# Interface mutations in a nanobody against a DUF1659 protein

The target was a DUF1659 domain-containing protein from Selenomonas ruminantium AB3002. Its site comprised a largely hydrophobic helix face, a neighboring strand and adjoining loops.

Target sequence: MAAVANGSTTELKLMVENGIGKSGQPLYATRSISGISPALTDDDAYDIGKDLASLQSHTLGSVKRINAYTLIEA

Starting nanobody (VHH) sequence: QVQLVESGGGLVQAGGSLRLSCAASGNIYSILGVGWYRQTPGSQRELVATILYEDGKYAGNTNYVDSVKGRFTISGDNAKNTVYLQMSSLKPEDTAVYYCNLRGFSGSSGSYYNYWGQGTQVTVSS

In silico complex, binder last:
């Protein structure tokens, strides 16, 4: 009995700098986007983060990619 | 499958006003934001204004190129999924083809798309 993946989901968490804290540290706003195509490359995911940052004229902090798989019997 | 329909361009006298519209239709899942760009003959396409889409609405996070600040206003109508560029105090140097750009994800595939309209001509005569 072998298990196989039956579909996958991709979520991005895009962190963009949004202000300066009291100790001089950058503050971040996080935007989460779910239901993204699993075919998305890491390069493209990072470019999406850059697009979000540029739309706000803010600095990109980080891009996190979360993939999840449903496992089923083959 | 996403379409952007631009309207509102035309010929106007210097000092006049126009309002451009960019109506989005189709299966759009998640919008990052909308921008207006313009291109004059012999120049590269220039960003004019942007507005973010957040929490199911066009938010007040807007940005403008310096040459239009105080004269142009970008805004959104969430119910119509339409973004406007209100242009006032128009100058001959504002003459260009204006393009609407929507960055978002398809509802059918979840793929990231950078959608462009066909452009609308704005001509400001002296």
């Amino acid at each position: 009995m072998a298990a196989v993946a039956n579909g996958s989901t991709t979520e991005l968490k895009l962190m963009v700098e949004n202000g300066i804290g009291k100790s001089g540290q950058p503050l971040y706003a996080t935007r989460s986007i779910s239901g993204i195509s699993p075919a998305l490359t890491d390069d493209d995911a990072y470019d999406i983060g850059k697009d979000l940052a540029s739309l706000q004229s803010h600095t990109l902090g980080s891009v996190k990619r979360i993939n999840a798989y449903t496992l089923i019997e083959a | 499958q996403v379409q952007l329909v631009e309207s509102g361009g035309g010929l106007v006298q210097a000092g006049g006003s126009l309002r451009l519209s960019c109506a989005a239709s189709g299966n759009i899942y998640s919008i990052l934001g909308v921008g207006w760009y313009r291109q004059t003959p012999g120049s590269q396409r220039e960003l004019v204004a942007t507005i973010l889409y957040e929490d199911g609405k066009y938010a007040g996070n807007t940005n403008y190129v310096d040459s239009v600040k105080g004269r142009f206003t970008i805004s959104g109508d969430n119910a119509k999924n339409t973004v406007y560029l209100q242009m006032s105090s128009l100058k001959p140097e504002d003459t260009a083809v204006y393009y609407c750009n929507l960055r978002g994800f398809s509802g059918s595939s979840g793929s990231y798309y950078n959608y462009w309209g066909q452009g609308t001509q704005v001509t400001v005569s002296s």

Numbering is sequential along each chain and follows no antibody scheme. All structures and binding changes were computed, not measured.

Initially, binder T50, L52 and N63 met the helix end around target L55 and Q56. In the third binding loop, CDR3, R103 and Y112 engaged target D51, while F105 lay against target I33, I36 and I48. Each variant was built on and compared with the reference, the best design up to that point.

## The helix face and adjacent strand

With G33A+T50D applied, binding was predicted to be enhanced, and this variant became the reference. In CDR1, A33 grazed target L52 as well as L55. In CDR2, D50 stayed against target L55 but exchanged threonine's hydrogen bond to that residue's backbone for one to Q56. The pose shifted, bringing binder S30 onto target G35 and binder E54 onto target S32, while F105 left target I33. Neither mutation could be credited alone.

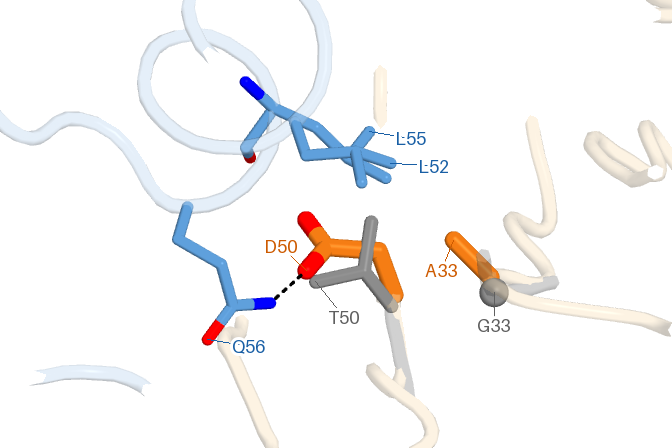
G33A+T50D beside target L52, L55 and Q56, with the old binder overlaid on the new pose (old side chains gray, new orange, target residues blue). Each close-up shows one of several predicted models, with close polar atoms joined by dashes; the discussion ignores those that don't recur across predictions.

The computed effect of L32Q+E54D was unfavorable for binding. Binder L32 had contacted target I33, G35, I36 and L52, and E54 had hydrogen-bonded to the target S32 backbone. No reliable pose emerged, but glutamine may have suited the nonpolar patch poorly, and aspartate may have lacked reach.

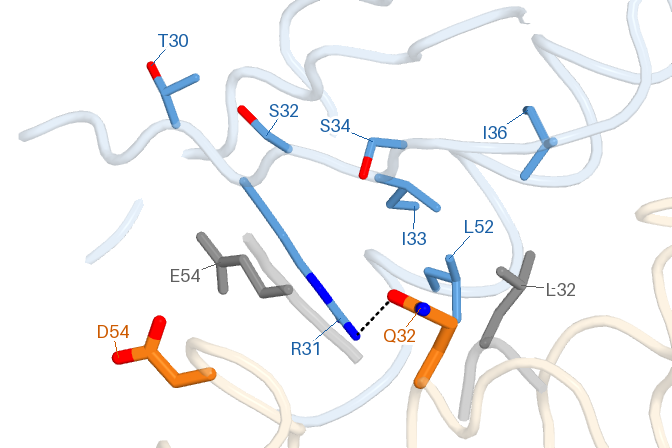
L32Q+E54D near target S32, I33, I36 and L52.

In terms of predicted binding, L52N was a large step backward from the reference. This CDR2 leucine had rested against target I33, L52 and Q56. The variant could not be placed confidently; a small amide presumably made a poor substitute for hydrophobic packing.

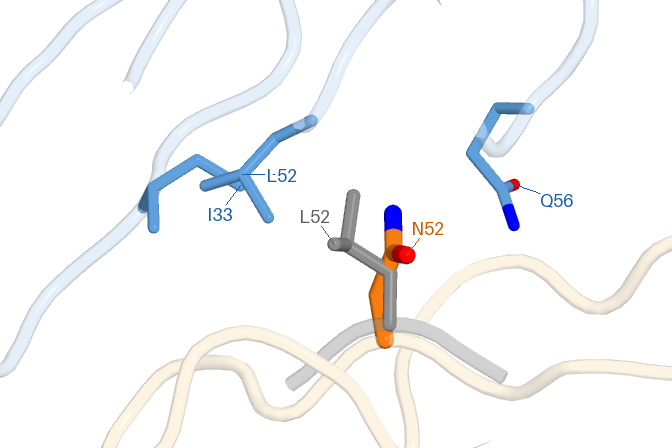
Binder L52N, overlaid on the earlier pose, with target I33, L52 and Q56.

With A33V applied, modelled binding was sharply reduced. Alanine had only brushed target L52 and L55. Valine's contacts were uncertain, but its branched side chain probably needed more room than a position that accepted glycine and alanine could offer.

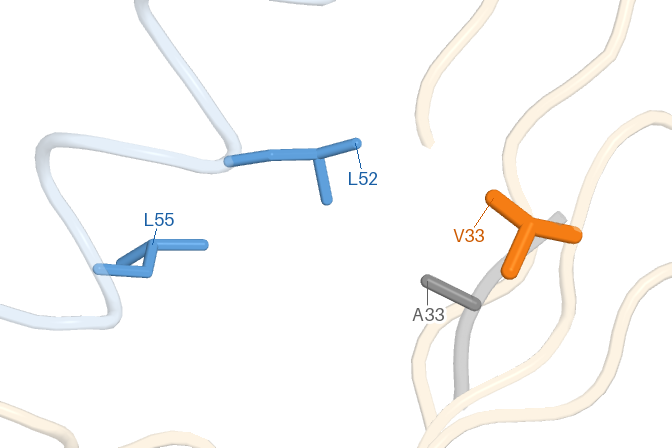
A33V beside target L52 and L55.

The predicted effect of Y112L was strongly unfavorable. Tyrosine had both covered target I48 and hydrogen-bonded to D51. Leucine lacks the ring and the hydroxyl, which may explain why no dependable pose was found.

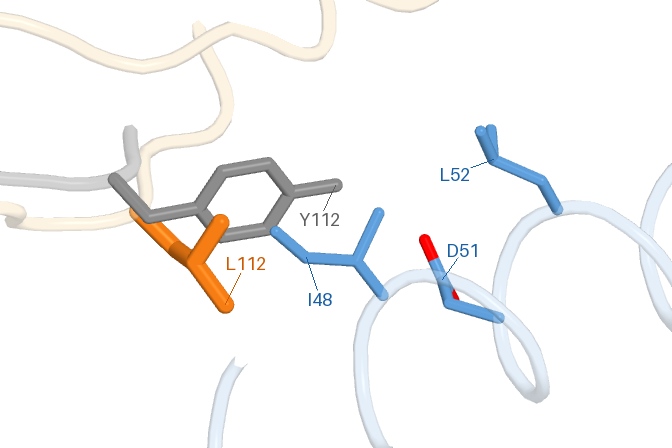
Y112L with target I48, D51 and L52.

## The strand edge and surrounding contacts

For computed binding, D50E+D55Y was a major setback. Binder D50 had bonded to target Q56, while D55 had paired backbone to backbone with target S32, close to the like-charged target E11. The new geometry was unresolved, and either larger side chain could have crowded the interface.

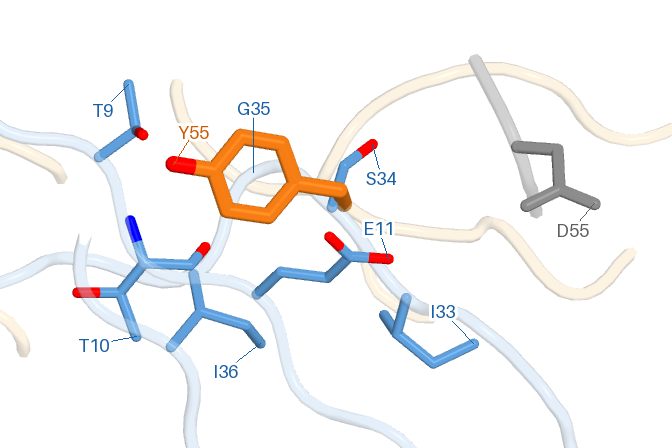
D55Y, overlaid on the earlier pose, near target E11, I33 and S34.

With L32I+D55K applied, binding was expected to be greatly reduced. Lysine might have complemented target E11, yet the complex had no convincing arrangement. Isoleucine's different branching may have disturbed leucine's fit against target I33, I36 and L52, or replacing D55 may have upset the backbone pairing.

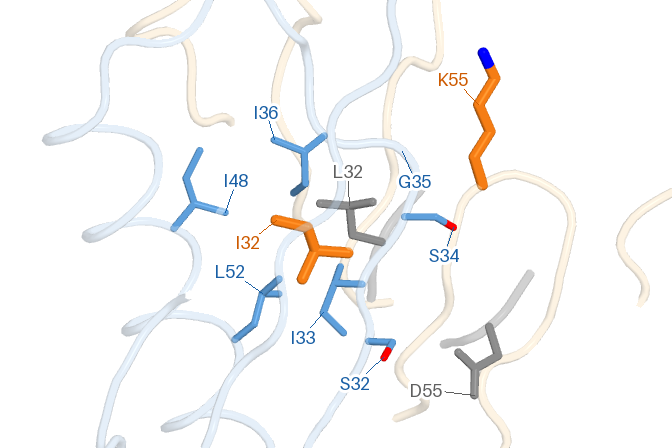
L32I+D55K, overlaid on the earlier pose, with target S32, I33, I36 and L52.

The modelled effect of E54Q was unfavorable. Glutamate had touched target S32 and accepted a hydrogen bond from its backbone. A neutral amide may have been a weaker acceptor, although the pose was too uncertain to confirm this.

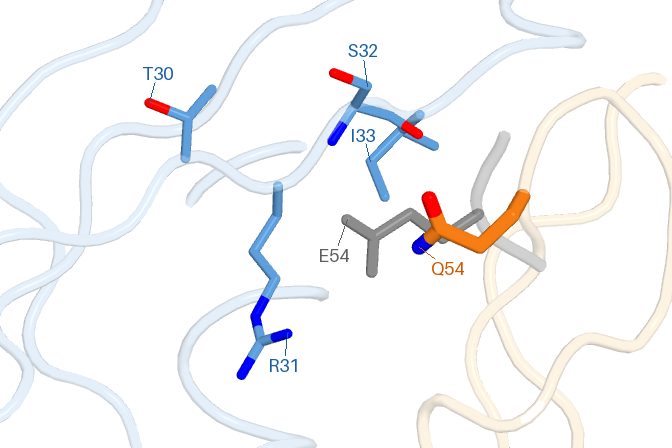
E54Q, overlaid on the earlier pose, beside target T30 through I33.

## The CDR3 and CDR2 contact patches

In predicted binding, L52R+F105H fell far behind the reference. Binder L52 had met target I33, L52 and Q56, and F105 had nestled among target I36, S37, L40 and I48. Both mutations put polar groups against mostly nonpolar surfaces, a plausible reason that no clear pose resulted.

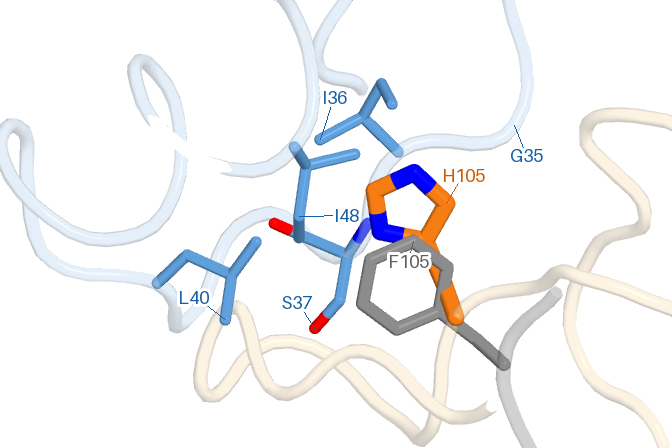
F105H, overlaid on the earlier pose, with target I36, S37, L40 and I48.

With E54K+R103Q applied, computed binding dropped steeply. R103 had lain along target L55 and formed a salt bridge with D51, which glutamine could not reproduce. Lysine likewise could not accept E54's hydrogen bond from target S32. The variant's placement was unreliable, and the two effects were not separable.

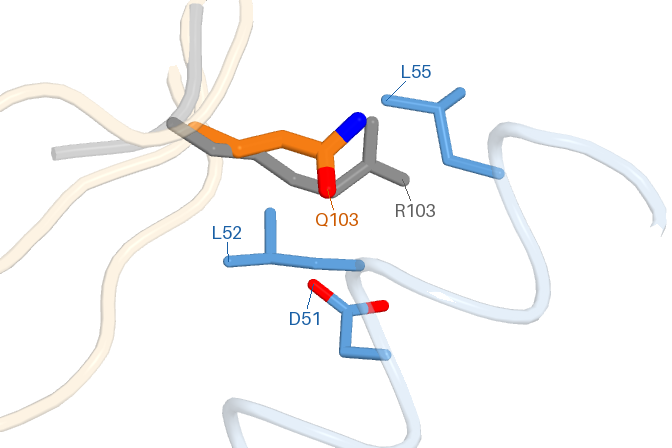
R103Q, overlaid on the earlier pose, with target D51, L52 and L55.

The expected effect of D55F+F105Y was unfavorable for binding. New contacts could not be assigned. The added hydroxyl may have fitted poorly near target I36, L40 and I48, or a ring at binder position 55 may have disrupted pairing with target S32.

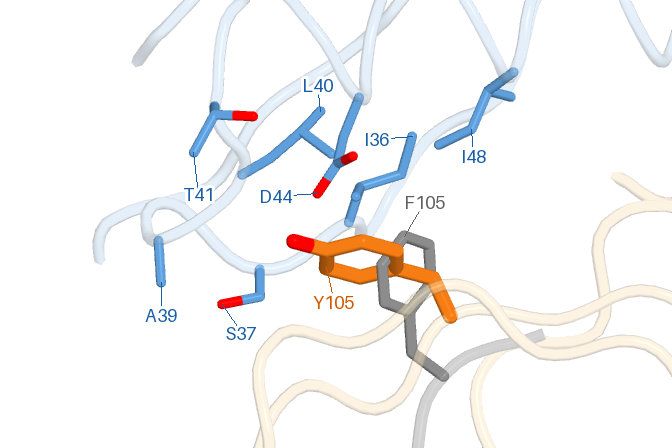
F105Y near target I36, L40, D44 and I48.

## The helix end and the loop after the strand

In terms of predicted binding, D50N+S109G was an improvement, and it was carried forward. N50 kept aspartate's contacts with target L55 and Q56 and added a hydrogen bond to the L55 backbone, consistent with an amide's ability to donate as well as accept. G109 lightly touched target S37, whereas serine had made no stable contact. Framework N61 also gained packing against target R31, and N63 a hydrogen bond to target S57. Neither mutation was tested separately.

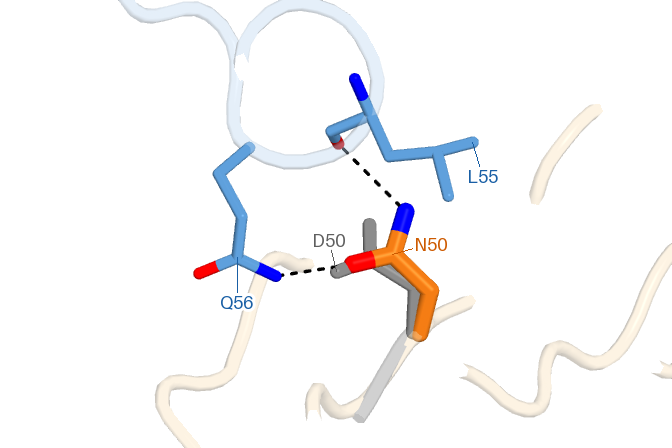
D50N beside target L55 and Q56.

With L32F+G109D applied, binding was predicted to be much weaker. No trustworthy pose was obtained. Phenylalanine may have overfilled leucine's space among target I33, I36 and L52, or aspartate may have hindered the loop's approach to target S37.

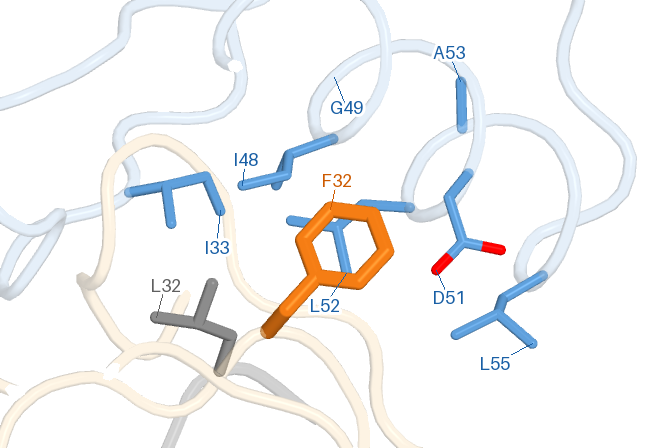
L32F, overlaid on the earlier pose, with target I33, I48 and L52.

The computed effect of L52N+F105P was strongly unfavorable. It removed the leucine contacting target L52 and Q56 and the ring contacting target I36, S37, L40 and I48, leaving the binding mode undefined. L52N had already been damaging alone, so proline's share was unknown.

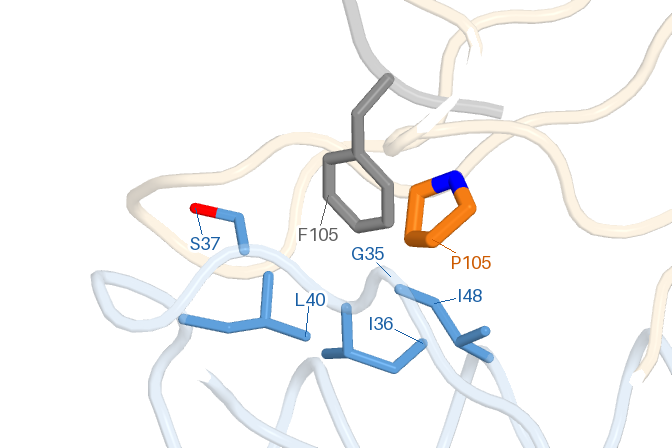
F105P, overlaid on the earlier pose, with target I36, S37, L40 and I48.

## The interface rim

In modelled binding, Y53R+E54A improved on the reference and replaced it. R53 skimmed target S32, I33 and S34, where tyrosine had reached only I33. By this stage E54 lay against target R31 rather than bonding to S32, and alanine kept that contact, perhaps explaining why glutamate was now replaceable despite the E54Q result. Binder L52 regained target I33 and D55 added a hydrogen bond to the target S32 backbone, while N61 lost its packing on target R31. The gain could be assigned only to the pair.

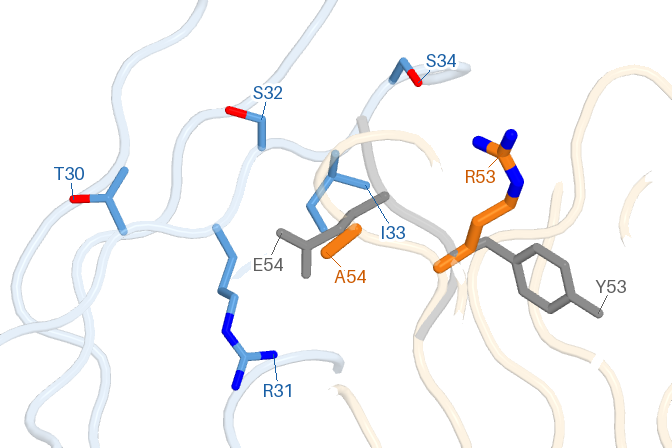
Y53R+E54A beside target T30 through S34.

With Y113E applied, predicted binding was enhanced, and the mutation was retained. Neither residue at this CDR3 position contacted the target consistently. Binder L32 gained packing against target I33, while binder L52 lost it, A54 left target R31, and D55 lost its added hydrogen bond. These contacts did not explain the improvement.

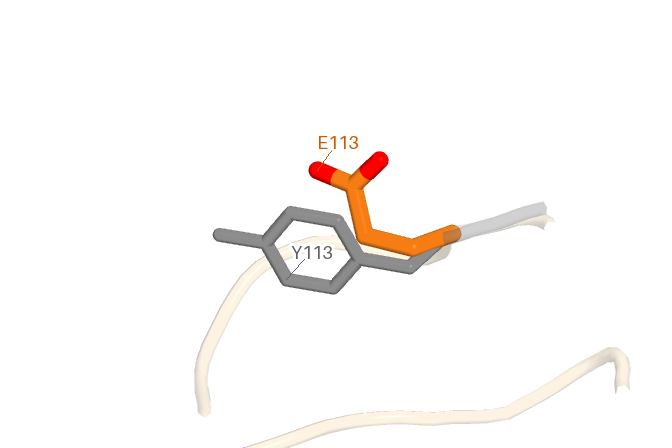
Y113E, with no target residue close enough to be drawn.

## The complete interface

The best design carried G33A+T50N+Y53R+E54A+S109G+Y113E. It was predicted to bind far better than the starting nanobody, with moderate confidence in its interface.

Final sequence: QVQLVESGGGLVQAGGSLRLSCAASGNIYSILAVGWYRQTPGSQRELVANILRADGKYAGNTNYVDSVKGRFTISGDNAKNTVYLQMSSLKPEDTAVYYCNLRGFSGSGGSYENYWGQGTQVTVSS

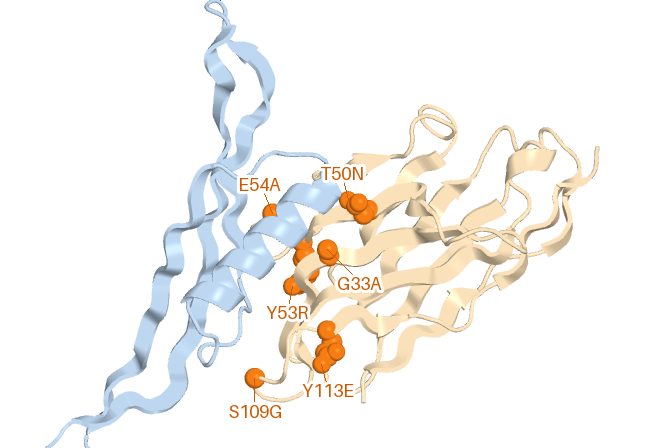
The final complex, with the target pale blue, the binder pale orange and side chains that differ from the start as orange spheres.

The predictions favored a hydrophobic center of binder L32, L52 and F105, covering the target surface around I33, I36, I48 and L52. Polar contacts bordered it: R103 and Y112 engaged target D51, N50 and framework residues 61 to 63 held the helix end, and the D55 backbone paired with target S32. Single mutations most directly supported leucine at binder position 52, tyrosine at 112 and a small residue at 33. Preferences for L32, N50, D55, R103, F105 and G109 rested on paired mutations and were less certain.

The predictions disfavored polar or reshaped side chains in the hydrophobic center, bulk beyond alanine at binder position 33, and removal of either partner of target D51. They left more freedom at the rim, where the binder accommodated arginine at 53 together with alanine at 54, and glutamate at 113.